Reading the interface of a minibinder for an acetolactate synthase subunit

The target is the regulatory subunit of acetolactate synthase 2 from Plesiomonas. Its binding site combines an exposed strand with a neighboring helix and loops.

Target sequence: MSHTPTSHSAMHTLVVDARFCPEVAERVLRVTRHRGFQVWAMNMVLADAADRVNIELTVCSERPVEQLSAQLGKLIDVASVCLRAVQSDSNGMLAAPHPMIRA

Starting minibinder, 74 residues: PRRYTLTFDFRRPPPASASAREAVRRLRRARSSRARLRAARAFQRAIQRYPERDFDRFLRLLRLFNRALKAVLQ

A model of the two together, with the target as the first chain:
Amino acid sequence: MSHTPTSHSAMHTLVVDARFCPEVAERVLRVTRHRGFQVWAMNMVLADAADRVNIELTVCSERPVEQLSAQLGKLIDVASVCLRAVQSDSNGMLAAPHPMIRA
Amino acid sequence: PRRYTLTFDFRRPPPASASAREAVRRLRRARSSRARLRAARAFQRAIQRYPERDFDRFLRLLRLFNRALKAVLQ
Repeated sequence: MSHTPTSHSAMHTLVVDARFCPEVAERVLRVTRHRGFQVWAMNMVLADAADRVNIELTVCSERPVEQLSAQLGKLIDVASVCLRAVQSDSNGMLAAPHPMIRA
Repeated sequence: PRRYTLTFDFRRPPPASASAREAVRRLRRARSSRARLRAARAFQRAIQRYPERDFDRFLRLLRLFNRALKAVLQ
């Protein structure tokens, strides 16, 4: 992992596709915080015909986000975790954008 | 198929207008997708505080909310 830490945290967006049960979002958030990531925002999307949930997390940390993605993917209810392309929140103050798009 | 989008923003909490438990009660009584979405948004507004000392309380409320949400979607 060649992630270079800066003097400030970097912002990342992860998309988690999971089976919907009452505990899955809580479990995702607990792992996220345990790994040293601050949660800035969360979007939950549910389709009415499915028992799956799509959880989009916006997180901030000095730690490599790939480690978080790998840990979330190990959760029993989680089917997949994708990193969304980096969006610049502060021009010139954070890591440069790295487009990484998963369907 | 209809979809339900629930948004939480932990950086800037909005002014709360109702308690989180009241939002859960509204969700349980909701009879339409629109009413469920309104209850979900009221819930997120009531618990968008995000200091570290409150995180365990936030997670307990989120679990309560998701249990209610699953019950009304199932």

All structures and outcomes here are computed, and none has been tested by experiment.

At the start, the binder's first strand and flanking loops form backbone hydrogen bonds with target W40, M42, M44, L46 and D48. Its third helix lies across the target from F20 to R33. Each mutant is made from the best binder so far, the incumbent, and compared with it.

1. What does D9→A + R63→Y do? Prediction: affinity is expected to fall. On the third helix, tyrosine packs against target P22 and E23 but gives up arginine's salt bridge to E26. Strand position 9 only grazes the target either way. The lost charge pair is a likely cause, though the replacements are not tested separately.

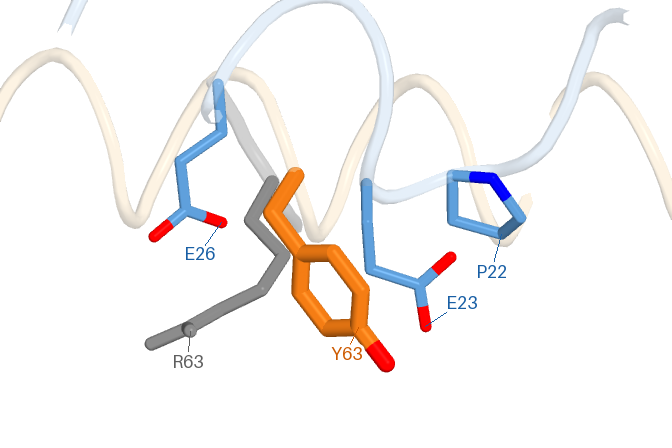
R63→Y beside target P22, E23 and E26, with the old side chain gray, the new one orange and target residues blue. Only one of the repeated predictions is pictured each time, with dashes for its possible hydrogen bonds; some don't hold up in repeat predictions, and the text doesn't count them.

2. How does K70→R, late in the third helix, fare? Prediction: it is level by the score, and the incumbent stays. Arginine keeps lysine's contact with target F20 and adds P22, while binder F10 reaches target M42. Either long, positive side chain seems to serve.

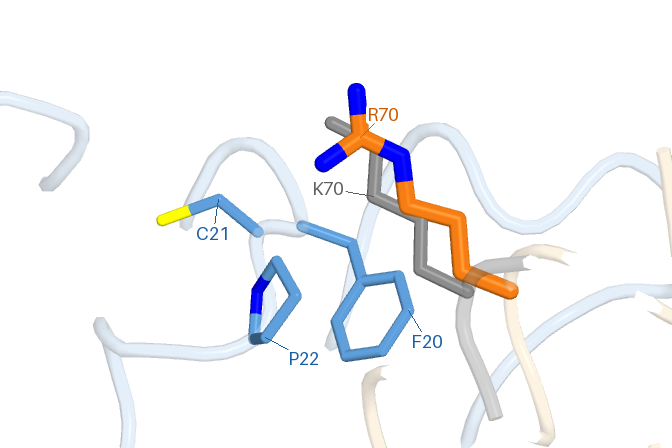
K70→R near target F20, C21 and P22.

3. What follows from R2→A + F10→L, in the loops flanking the strand? Prediction: the pair is disfavored by the calculation. Position 2 loses its hydrogen bonds to target D48. Leucine retains contact with target V39 and the backbone bond to W40, but loses phenylalanine's packing against W40 and A41. A broad aromatic ring may cover this patch better.

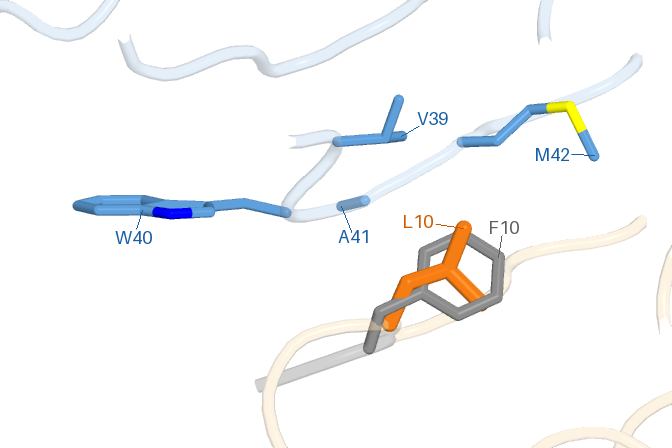
F10→L with target V39, W40, A41 and M42.

4. Does Y4→I in the strand matter? Prediction: computed affinity holds steady, so tyrosine stays. The backbone bond to target L46 survives, suggesting that strand pairing here needs no aromatic ring. Binder R2 gains a salt bridge to target D48, and binder L6 meets target M44, without evident benefit.

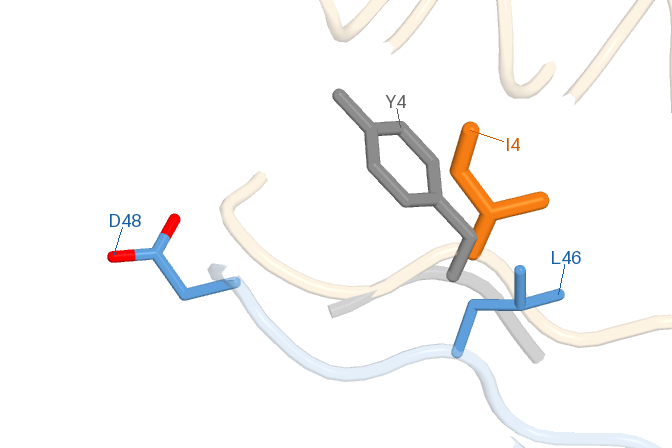
Y4→I alongside target L46 and D48.

5. What happens with P1→R + D9→P? Prediction: modelled affinity falls sharply. The original residues brush target D48 and W40, respectively, whereas the mutant cannot be reliably placed on the target. Proline lacks an amide hydrogen and restricts the backbone, so it may distort the strand, although the terminal arginine could contribute.

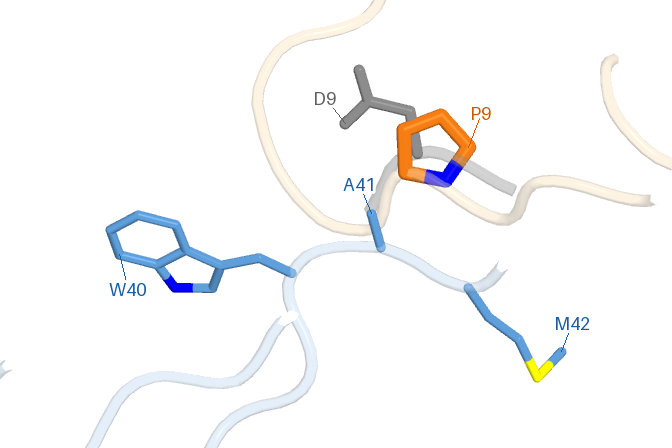
D9→P near target W40, A41 and M42, with the mutant superimposed on the earlier design's pose.

6. How does N66→M in the third helix compare? Prediction: the calculation has no clear preference, and the incumbent remains. Methionine preserves asparagine's packing against target F20 and P22 and extends to M44. Binder F10 gains target M42, while binder R2 loses a hydrogen bond to target D48. Added hydrophobic contact brings no net gain here.

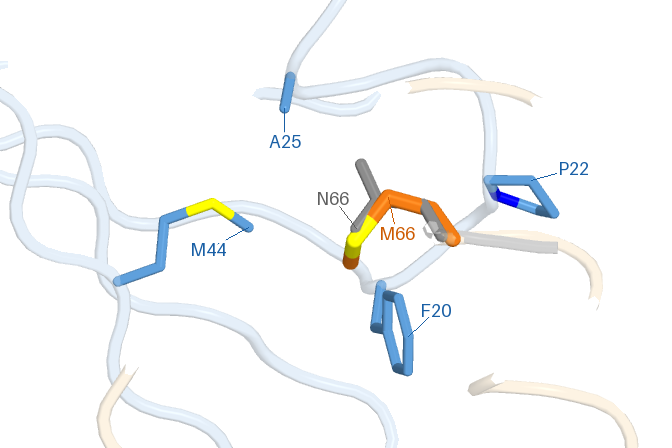
N66→M among target F20, P22, A25 and M44.

7. What comes of R2→A + I47→S? Prediction: computed affinity rises, and this mutant becomes the incumbent. Alanine trades the hydrogen bonds to target D48 for a glancing contact with L46. Position 47, in the second helix, has no lasting target contact before or after, so the contacts do not explain the gain. Since R2→A also appears in mutant 3, F10→L looks the likelier liability there.

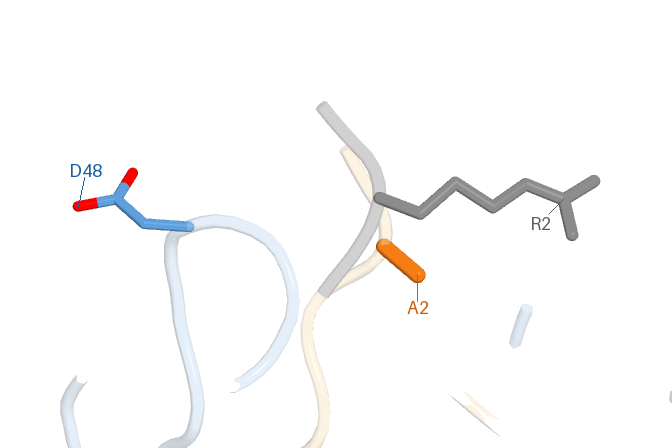
R2→A next to target D48.

8. What is the effect of D9→N + V24→I? Prediction: the pair is favored by the calculation and carried forward. Asparagine, like aspartate, only skims target W40, and position 24 in the first helix stays off the interface. Elsewhere, binder F8 gains packing against target M44, and binder R63 against target E26. The binder may sit more snugly, but neither replacement can be credited alone.

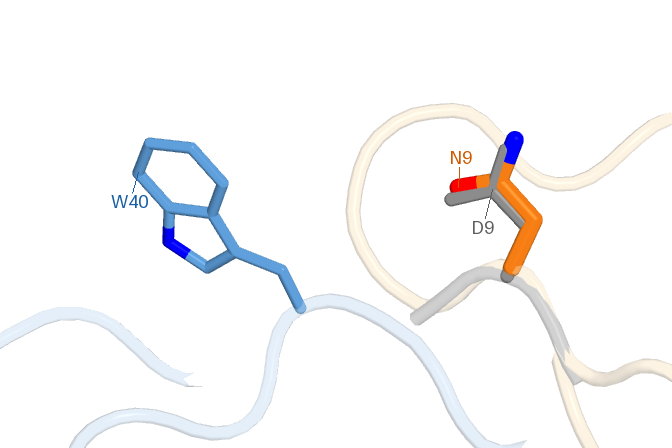
D9→N beside target W40.

9. Where does D56→Y + R67→K, both in the third helix, leave the design? Prediction: expected affinity is essentially unchanged, and neither is kept. Tyrosine replaces a salt bridge to target R30 with a faint contact, while lysine rests on target P22 as arginine does. Binder Y4 and F8 lose packing against target L46 and M44, respectively. These losses appear tolerable or offset.

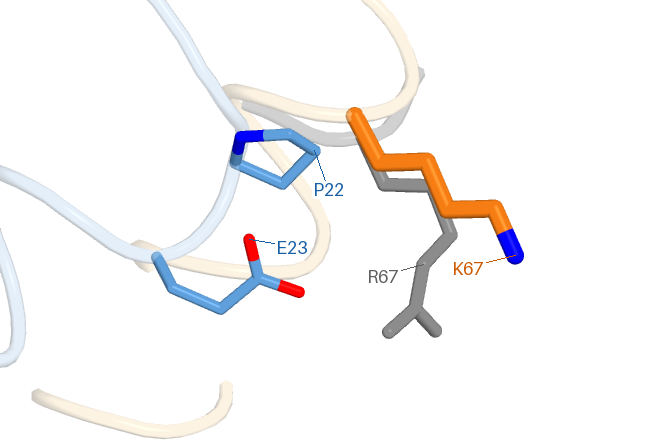
R67→K near target P22 and E23.

10. What about S19→T + A40→L, in a loop and the second helix? Prediction: the mutant is far inferior by the score. Neither position holds a target contact in either design, and binder F8 slips from target M44, which alone hardly explains the drop. The larger side chains might disturb the binder's own fold.

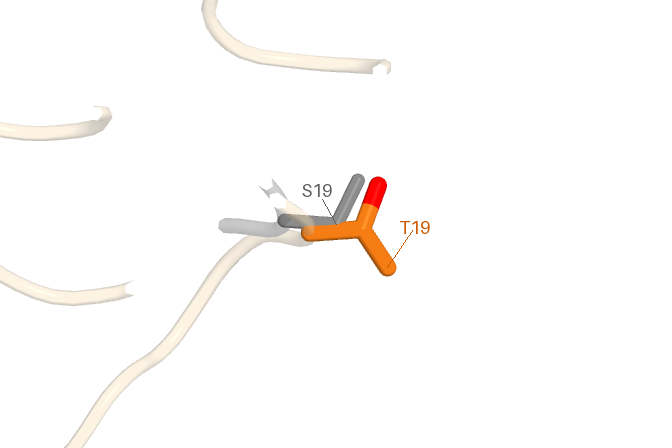
S19→T, with no target residue close enough to be drawn.

11. How does P51→Y in the second helix turn out? Prediction: modelled affinity increases, giving a new incumbent. Where proline makes no stable contact, tyrosine packs against target R33 and V39 and forms a hydrogen bond to R33 involving the backbone. Binder F55 gains target R30, while binder R63 loses packing against target E26. The ring plausibly extends the interface by covering valine and the nonpolar stem of arginine.

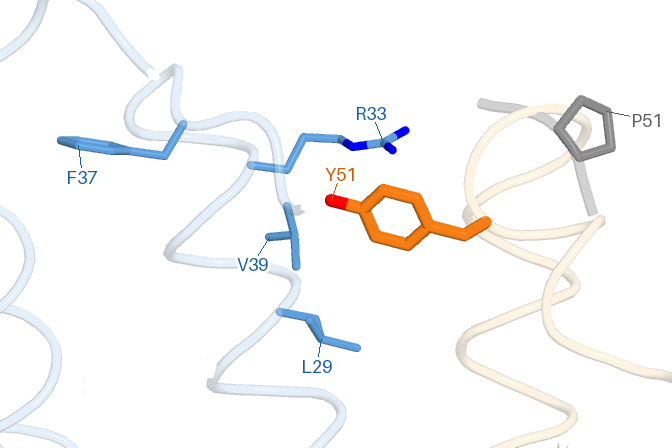
P51→Y with target L29, R33, F37 and V39, the old binder superimposed on the new pose.

12. Does R11→L, in the loop after the strand, make a difference? Prediction: the two are about equal by the score, so arginine stays. Both residues lie against target W40 and share a backbone hydrogen bond with it. The positive charge therefore seems dispensable.

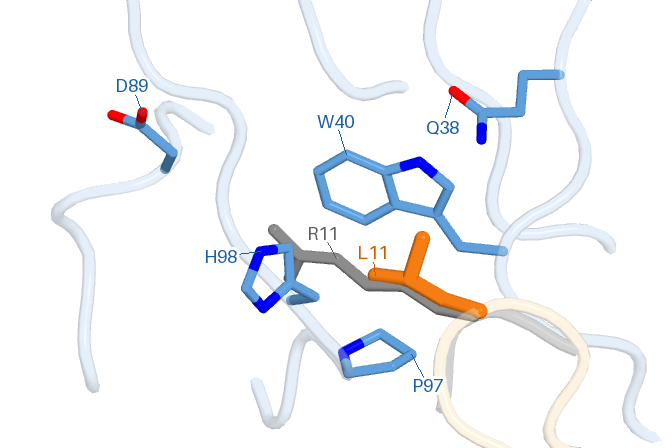
R11→L with nearby target residues, including Q38 and W40.

13. What results from L6→V + L62→K? Prediction: computed affinity decreases greatly. Valine keeps the strand's backbone bond to target M44, and lysine in the third helix still meets target A25. However, binder T5, F8 and F10 lose packing against target V45, M44 and A41, respectively. Burying a charge in nonpolar surroundings is a plausible cause, but the shorter valine could also loosen the core.

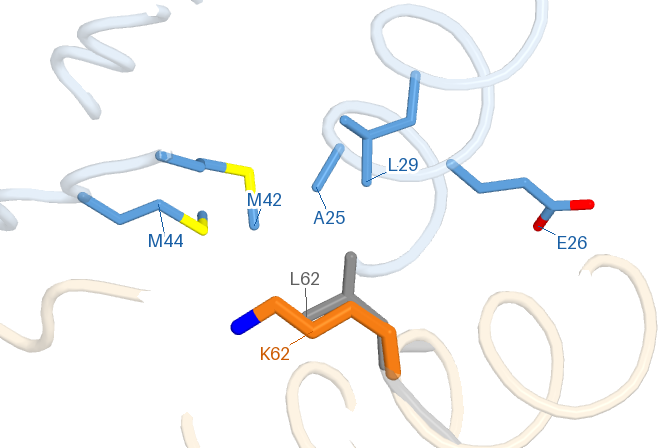
L62→K among target A25, E26, L29, M42 and M44.

14. How does Y51→R fare? Prediction: it is strongly disfavored by the calculation. Arginine keeps none of tyrosine's contacts with target R33 and V39. Binder F8 and F10 also lose packing against target M44 and M42, and binder R11 loses its backbone bond to target W40. Repulsion from target R33 may compound the loss of the ring.

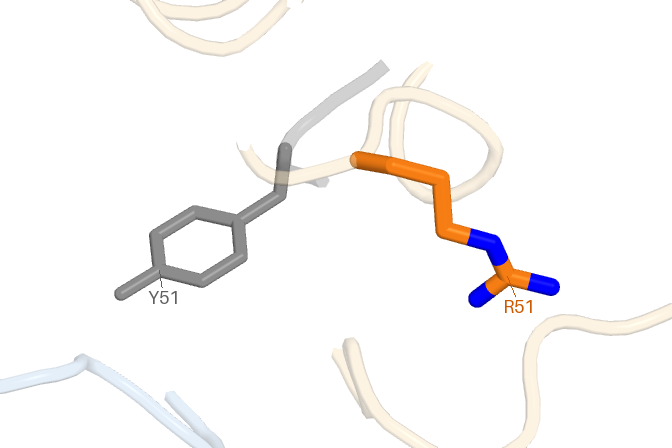
Y51→R, with the old binder superimposed on the new pose and no target residue close enough to be drawn.

15. And what of R3→A + Y51→R? Prediction: expected affinity falls steeply. Strand position 3 goes from brushing target V45 and L46 to brushing only L46, while position 51 again disengages. Binder F8, F10 and F55 lose packing against target M44, M42 and R30, respectively. Given mutant 14, Y51→R is probably enough to account for the fall.

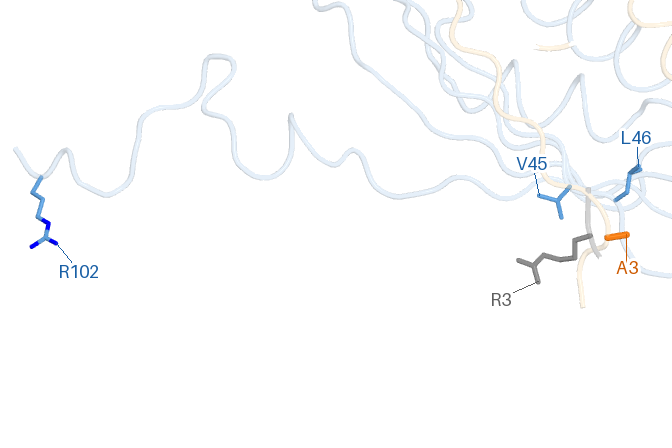
R3→A near target V45, L46 and R102.

16. What does R11→P do? Prediction: it is inferior by the score, and the incumbent stands. Proline still lies against target W40, but the backbone hydrogen bond disappears, as does packing of binder Y4 and F8 against target L46 and M44. Because leucine is tolerated here, proline's missing amide hydrogen or rigid backbone is a likelier cause than the lost charge.

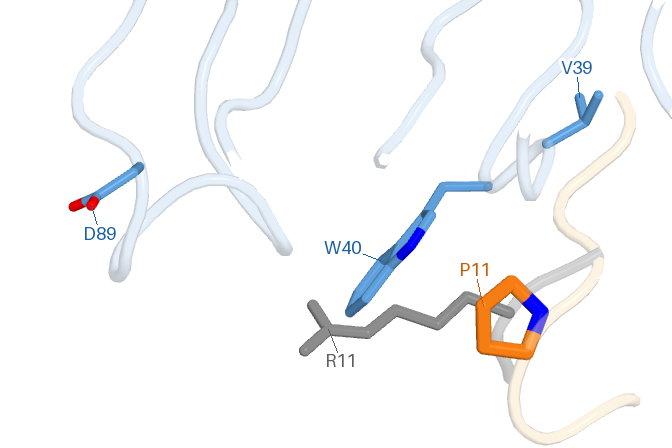
R11→P beside target V39, W40 and D89.

The best design is mutant 11, which carries R2→A + D9→N + V24→I + I47→S + P51→Y. Its predicted affinity is far above that of the start, and its interface is modelled with confidence.

Final sequence: PARYTLTFNFRRPPPASASAREAIRRLRRARSSRARLRAARAFQRASQRYYERDFDRFLRLLRLFNRALKAVLQ

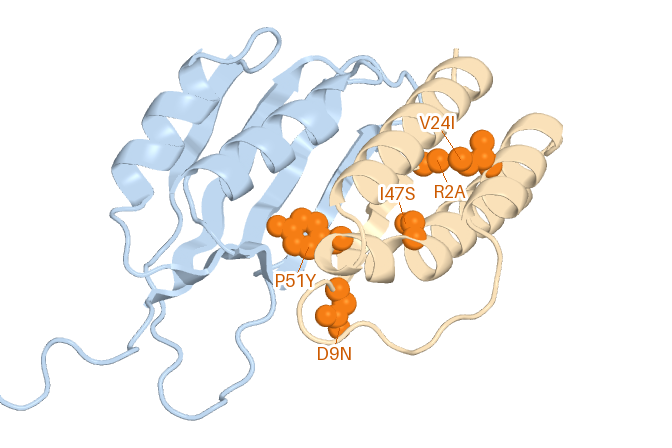
The final complex, with the target pale blue, the binder pale orange and side chains that differ from the start as orange spheres.

The predictions favor a binder that pairs its backbone with the target's strand, through binder positions 2, 4, 6, 8, 10 and 11. Side chains can vary at 4 and 11, while aromatic F8 and F10 cover the target from V39 to M44. The clearest single gain is tyrosine at binder position 51, against target R33 and V39.

Along the third helix, the favored design sets hydrophobic F55, F58, L59 and L62 against the patch around target A25 and L29. Complementary charges border it: binder E52, D56 and R63 pair with target R33, R30 and E26, respectively, although the D56 bridge appears replaceable. Near target F20 and P22, binder position 66 accepts asparagine or methionine, and 70 accepts lysine or arginine.

The calculations disfavor arginine at binder position 51 and proline at 11. With less certainty, because each comes paired with another replacement, they also argue against proline at 9, leucine at 10, lysine at 62, tyrosine at 63, and added bulk at 19 or 40.